Mutating a nanobody against a DUF2171 protein

How does a binder hold a surface where greasy side chains sit right beside charges that prefer water? That is the problem posed by this site on a DUF2171 domain-containing protein from Moraxellaceae, where a helix and a neighbouring strand mix hydrophobic and acidic residues. The structures here are modelled, and every effect on binding comes from a calculation on the interface rather than an experiment.

Target sequence: MDLAEQLAVFAEKGNQQRIHLTDGRTLQGWIMEIREDDLLMSTGFSEKQGKDDWIPFTSIHLDQLQYWDTQQSLWAPFTIDPQ

Starting nanobody: EVQLVESGGGLVQPGGSLRLSCAASGRVSRIRMMAWYRQAPGKGRELVAGILASRIKIYADSVKGRFTISRDNAKNTLYLQMNSLRPEDTAVYYCAAGLNIYVGPLVRDPEKYDYWGQGTLVTVSS

In silico complex, binder last:
């Protein structure tokens, strides 16, 4: 399963995802679309403007993926199998 | 480019079963999503079932427990096993393929699918 497909599995986890970027930012919201080398993430915090950003895979700390586990009420880790 | 050809439709009594097939050809290695849609007379297209990232299966609420989607990657063929068929399942069934992965409600947007078959008619009538 390639990285895009593993990120698709991650995107289905929980009701929100959290990613940490190599520039120090933390993004929290919904992954909406995944392409070959990037993904579209919506944070959804602006009422008049959706905040949708295309995020290159290379800008993501892939060892720090988290999703909101509603049953346990905590941010749970998601593990990518490195190639 | 991708070509999709559906087969397996037909006339069946309520409670019966059918298995639909969708053969994909062309640049099939680029396909990230495949789905079955249906369109009943006078209605819009609606998602029936989808496979995302070759693993994640989604179903319309109206077909959960009765329909099963599967994909044979070696044959590049998508299947829909339809059991316990009802008259309201009567529709033209379409195979769709997408080159990008969409998540959440966008999976249900037919505009997010890049290729479509011609459709196969399923009629459920006594």
């Amino acid at each position: 399963m390639d990285l895009a497909e593993q990120l698709a599995v991650f995107a289905e986890k929980g009701n929100q995802q959290r990613i940490h970027l190599t520039d120090g930012r933390t993004l929290q919201g919904w992954i909406m679309e995944i392409r070959e080398d990037d993904l579209l993430m919506s944070t959804g915090f602006s009422e008049k403007q959706g905040k949708d950003d295309w995020i290159p895979f290379t800008s993501i700390h892939l060892d720090q993926l988290q999703y909101w586990d509603t049953q346990q009420s905590l941010w749970a880790p998601f593990t990518i199998d490195p190639q | 480019e991708v070509q999709l050809v559906e087969s397996g439709g037909g006339l069946v009594q309520p409670g019966g079963s059918l298995r639909l097939s969708c053969a994909a050809s062309g640049r099939v290695s680029r396909i990230r999503m495949m789905a079955w849609y249906r369109q009943a007379p006078g209605k819009g297209r609606e998602l029936v079932a989808g496979i995302l990232a070759s693993r994640i299966k989604i179903y319309a609420d109206s077909v959960k427990g009765r329909f099963t989607i599967s994909r044979d990657n070696a044959k590049n063929t998508l299947y829909l096993q339809m059991n316990s068929l009802r008259p309201e399942d009567t529709a033209v069934y379409y195979c769709a393929a997408g080159l990008n992965i969409y998540v959440g409600p966008l999976v249900r947007d037919p505009e997010k699918y890049d290729y479509w078959g011609q459709g196969t008619l399923v009629t459920v009538s006594s």

Numbering is sequential along each chain and follows no antibody scheme. All mutations are in the nanobody, and each candidate is compared with the baseline, the best design so far.

1. Problem: What does V103→Y do in CDR3? Solution: It makes a far poorer predicted binder. V103 rests against target A11 and M32 and forms a backbone hydrogen bond with M32. With tyrosine, the model finds no reliable way to seat the nanobody, which suggests that the ring is too bulky for this spot.

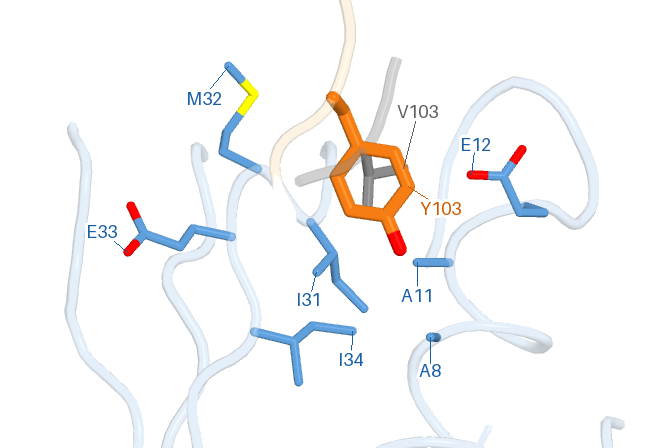
V103→Y near target A11, M32 and I34, with the old side chain in gray, the new one in orange and target residues in blue. These views use one predicted model apiece and draw its polar contacts as dashes; the discussion ignores those that don't recur across predictions.

2. Problem: How does R32→N, in CDR1, fare? Solution: This candidate is a much poorer predicted binder. R32 forms salt bridges with target D2, E5 and E36, whereas the asparagine variant has no dependable placement. A short, neutral amide cannot make those charge pairs, on which this baseline may rely.

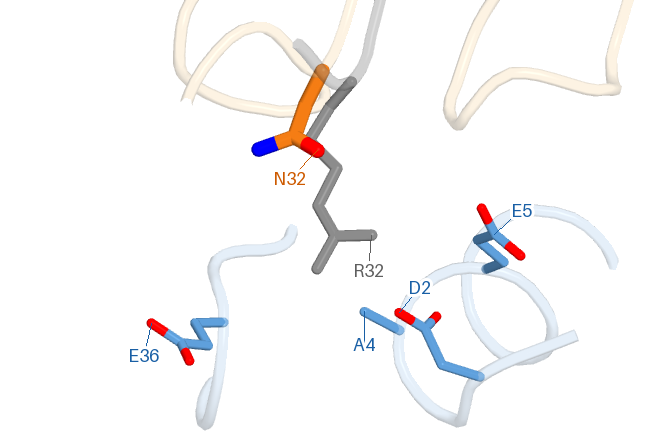
R32→N beside target D2, E5 and E36.

3. Problem: What happens with R32→K? Solution: The result is a far poorer predicted binder. Lysine keeps the positive charge but only grazes target D2, and the salt bridges disappear. Its single amino group probably cannot span the acidic cluster as arginine's broad guanidinium group does in this baseline.

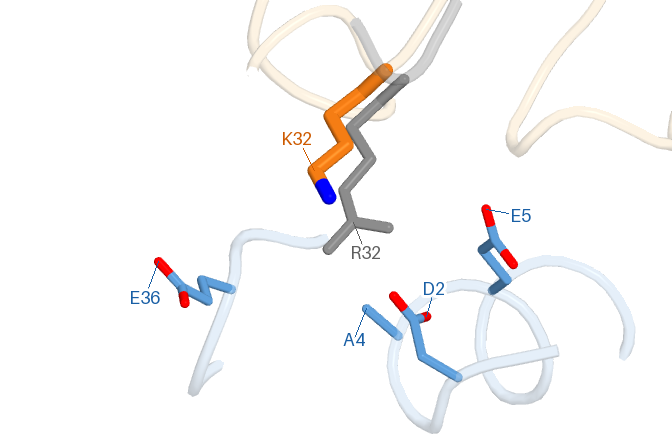
R32→K beside target D2, E5 and E36.

4. Problem: What is the effect of V103→L? Solution: It gives a better predicted binder, which becomes the baseline. Leucine keeps valine's contacts with target A11 and M32, including the backbone hydrogen bond, and also reaches E12, I31 and I34. One extra carbon appears to fill the space between helix and strand more fully, without the bulk of a ring.

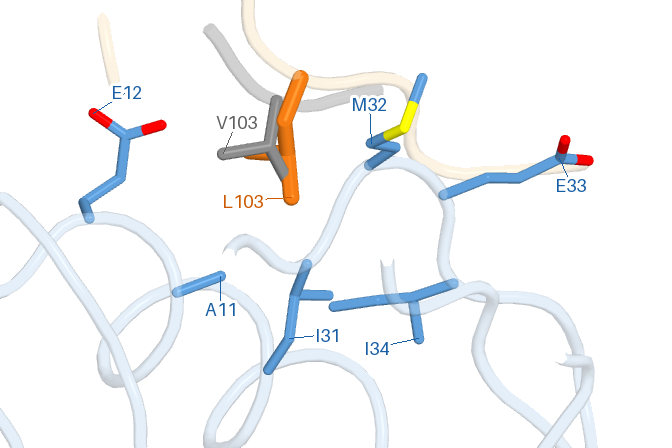
V103→L among target A11, E12, I31, M32 and I34.

5. Problem: What comes of combining R30→Y in CDR1 with A53→H and S54→V in CDR2? Solution: Together they yield a poorer predicted binder. Position 30 has no lasting target contact before or after. A53 lies against target E5, while histidine meets target M1 instead, and V54 loses serine's faint contacts with target E5, A8 and V9. CDR2 may fit the helix less well, but no single mutation can be blamed.

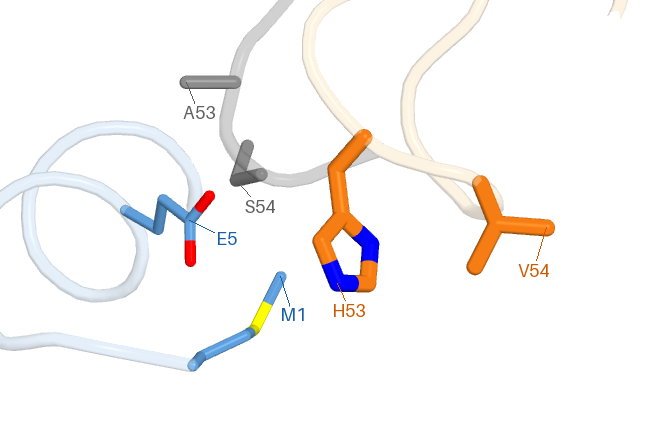
A53→H and S54→V near target M1 and E5, with the old binder laid onto the new pose.

6. Problem: How does R32→F compare with the baseline? Solution: It is a much poorer predicted binder. Arginine now pairs with target D2 and E5, and replacing it leaves no trustworthy model of the complex. A large nonpolar ring is presumably a poor neighbour for these carboxylates.

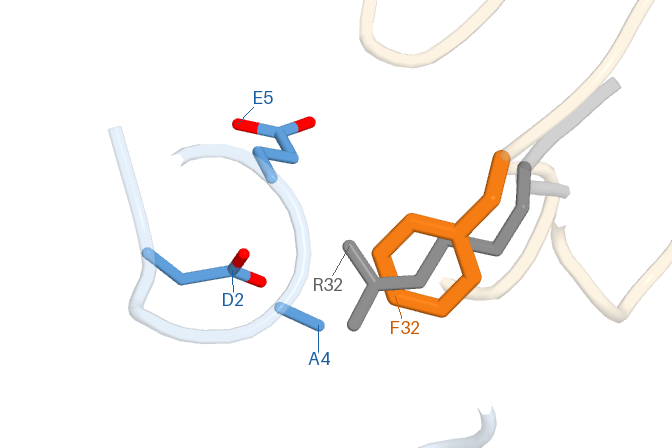
R32→F beside target D2, A4 and E5.

7. Problem: What does L103→I change? Solution: The candidate is about as good a predicted binder as the baseline, which keeps leucine. Isoleucine retains target A11, I31, M32 and the backbone hydrogen bond but gives up E12 and I34, and binder I101 also stops packing against target I34. Either isomer seems to fill the space adequately, so not every leucine contact is essential.

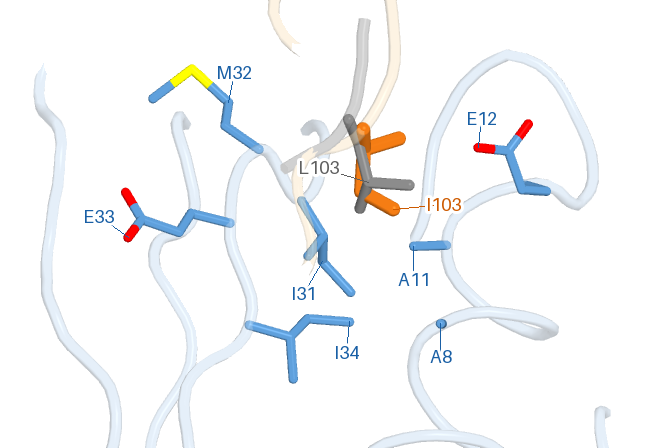
L103→I among target A11, E12, I31, M32 and I34.

8. Problem: What follows from R30→H, Y102→L and L103→K together? Solution: A far poorer predicted binder results. In the baseline, R30 makes no regular contact, Y102 lies against target E33 and hydrogen-bonds to it, and L103 sits between helix and strand. The variant cannot be placed with confidence. Putting a charge in leucine's largely hydrophobic niche is a plausible cause, though this candidate does not isolate it.

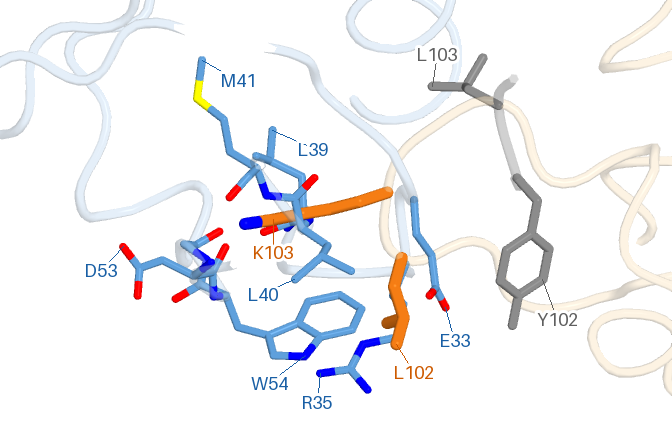
Y102→L and L103→K, with the variant laid onto the earlier design's pose and target residues including E33, R35, L39 and W54 drawn.

9. Problem: How does R55→V, in CDR2, turn out? Solution: This is a better predicted binder, and V55 joins L103 in the baseline. Arginine only brushes target M1, while valine lightly touches both M1 and V9. A compact nonpolar side chain may suit these hydrophobic neighbours better, although such slight contacts are only a partial explanation.

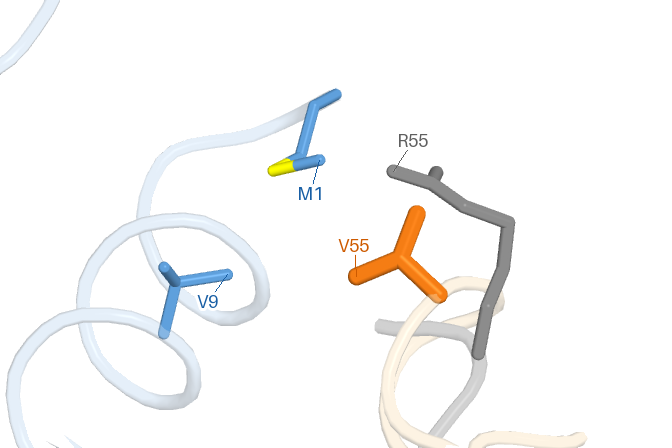
R55→V near target M1 and V9.

10. Problem: What does I58→V do, further along CDR2? Solution: It makes neither a better nor a poorer predicted binder, and I58 stays. Neither side chain keeps in contact with the target, so removing a methyl group probably leaves the interface undisturbed.

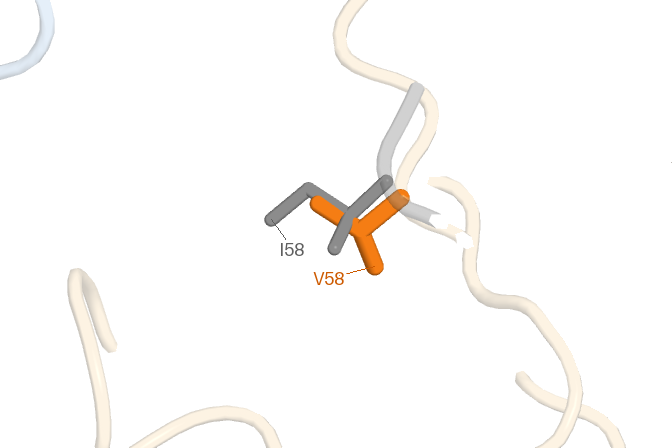
I58→V, with no target residue close enough to draw.

11. Problem: What happens when A53→G and K57→E in CDR2 accompany Y113→W in CDR3? Solution: The combination is a better predicted binder, and all three mutations enter the baseline. Glycine gives up alanine's contact with target E5, and positions 57 and 113 have no persistent target contact in either form. Elsewhere, binder N100 gains a hydrogen bond to target E33, while binder R32 loses its salt bridge to target E5. The nanobody may settle a little differently, but the contacts neither clearly explain the gain nor assign it to one mutation.

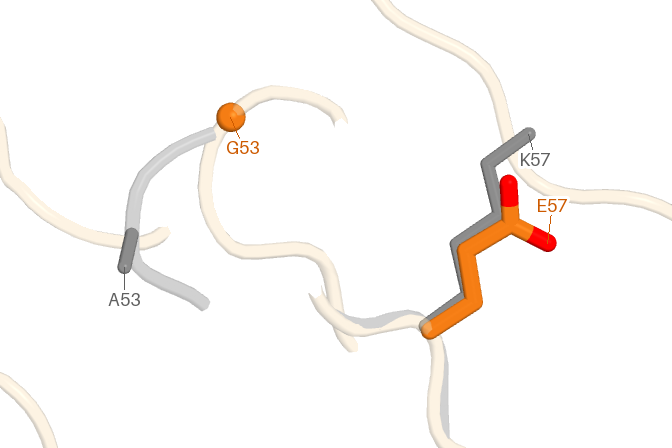
A53→G and K57→E, with the old binder laid onto the new pose and no target residue near enough to draw.

12. Problem: What is the outcome of I101→R in CDR3? Solution: The nanobody becomes a much poorer predicted binder. I101 nestles against target A4, A8 and I34 and makes a backbone hydrogen bond with I34. Arginine yields no convincing bound arrangement, probably because this patch is nonpolar despite the acids around it.

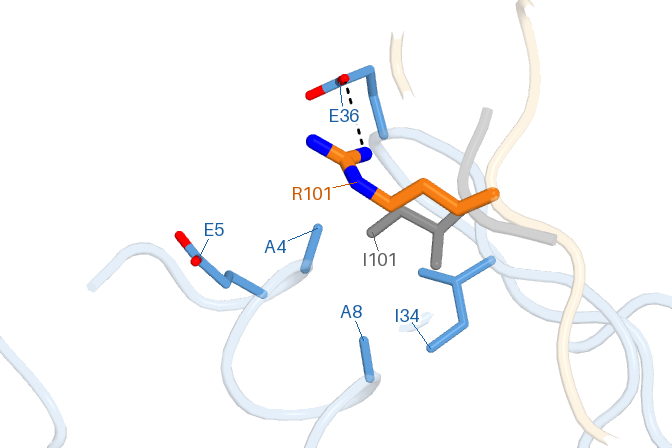
I101→R among target A4, E5, A8, I34 and E36.

13. Problem: How does the current baseline respond to R32→S? Solution: The candidate is a comparable predicted binder, and R32 is retained. By now arginine pairs only with target D2, and serine makes no stable contact. The earlier, costly replacements were made when R32 had two or three acidic partners, so the interface may have come to depend on it less. Serine was not tried in those baselines, however, and may simply be easier to accommodate.

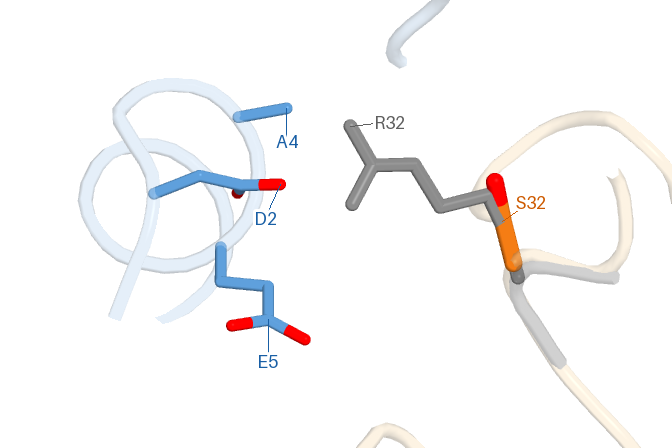
R32→S beside target D2, A4 and E5.

14. Problem: What does Y102→S do in CDR3? Solution: It leaves a predicted binder of about equal standing, and the baseline keeps Y102. Tyrosine leans on target E33, whereas serine only skims M32 and E33. The hydrogen bond from binder N100 to target E33 also disappears. Neither the ring nor that bond appears indispensable here.

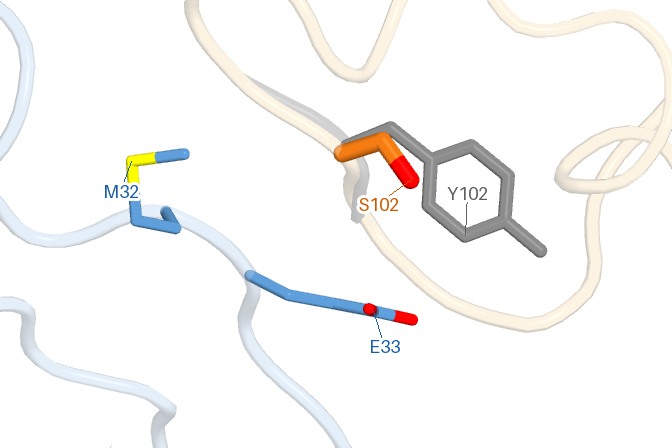
Y102→S next to target M32 and E33.

15. Problem: How does N100→M fare in the same loop? Solution: It produces a far poorer predicted binder. Asparagine hydrogen-bonds to target E33 and fits against E33 and R35. Methionine keeps only the R35 contact, and renewed salt bridges from binder R32 to target E5 and E36 do not compensate. Since the previous candidate loses the same hydrogen bond harmlessly, the likelier trouble is the fit of a longer, nonpolar chain between two charged residues.

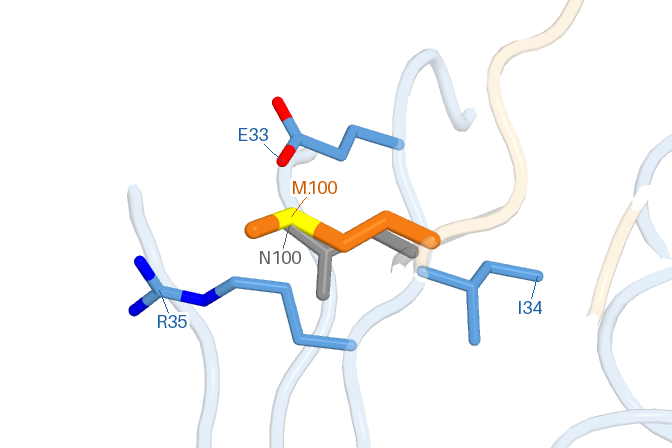
N100→M beside target E33, I34 and R35.

16. Problem: What is the effect of K112→Y in CDR3? Solution: This candidate is a much poorer predicted binder. K112 forms a salt bridge with target E33, while tyrosine holds no steady contact. Losing that charge pair is the simplest explanation.

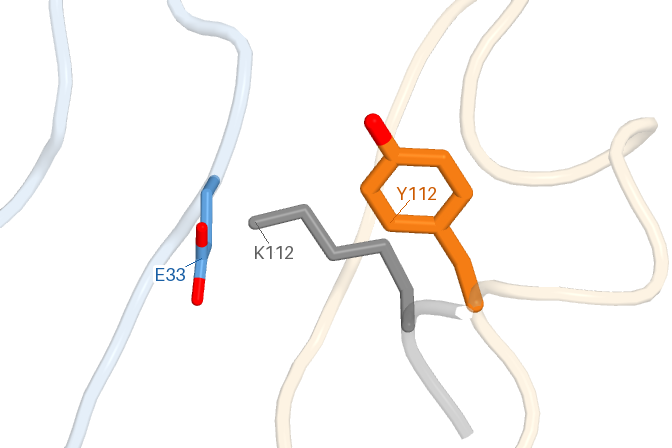
K112→Y near target E33.

The best design overall is candidate 11, which carries A53→G, R55→V, K57→E, V103→L and Y113→W. It is a far better predicted binder than the start, and its interface is modelled with confidence.

Final nanobody: EVQLVESGGGLVQPGGSLRLSCAASGRVSRIRMMAWYRQAPGKGRELVAGILGSVIEIYADSVKGRFTISRDNAKNTLYLQMNSLRPEDTAVYYCAAGLNIYLGPLVRDPEKWDYWGQGTLVTVSS

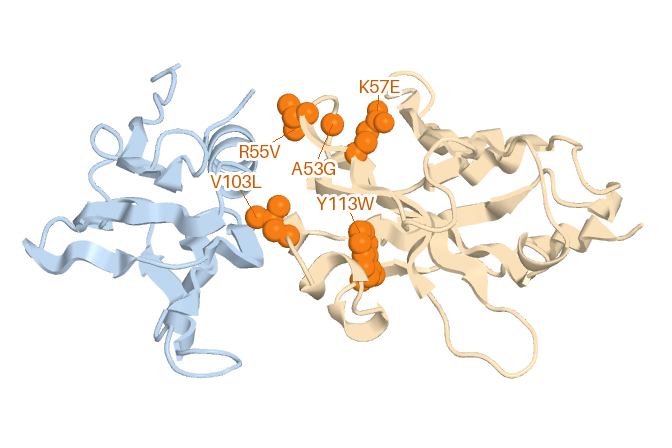
The whole final complex, with the target in pale blue, the binder in pale orange and the side chains that differ from the start as orange spheres.

What does this target want from a binder? The predictions favor a CDR3 that lies along the target strand, with backbone hydrogen bonds from binder I101 to target I34 and from binder L103 to target M32. Branched aliphatic side chains suit both positions: isoleucine at 101, and leucine or isoleucine at 103. Binder P105 and L106 add packing against target M32. Around target E33, the preference is for polar partners, a compact asparagine at binder position 100 and a positive lysine at 112, while position 102 accepts serine as well as tyrosine.

In CDR2, valine is favored over arginine at 55, facing target M1 and V9, and binder I56 rests on target A8 and E12. Arginine at binder position 32 complements the acidic cluster around target D2, though serine does about as well in the final design. The predictions argue against tyrosine at 103 or 112, arginine at 101 and methionine at 100, and against asparagine, lysine or phenylalanine at 32 when arginine there bridges several acids.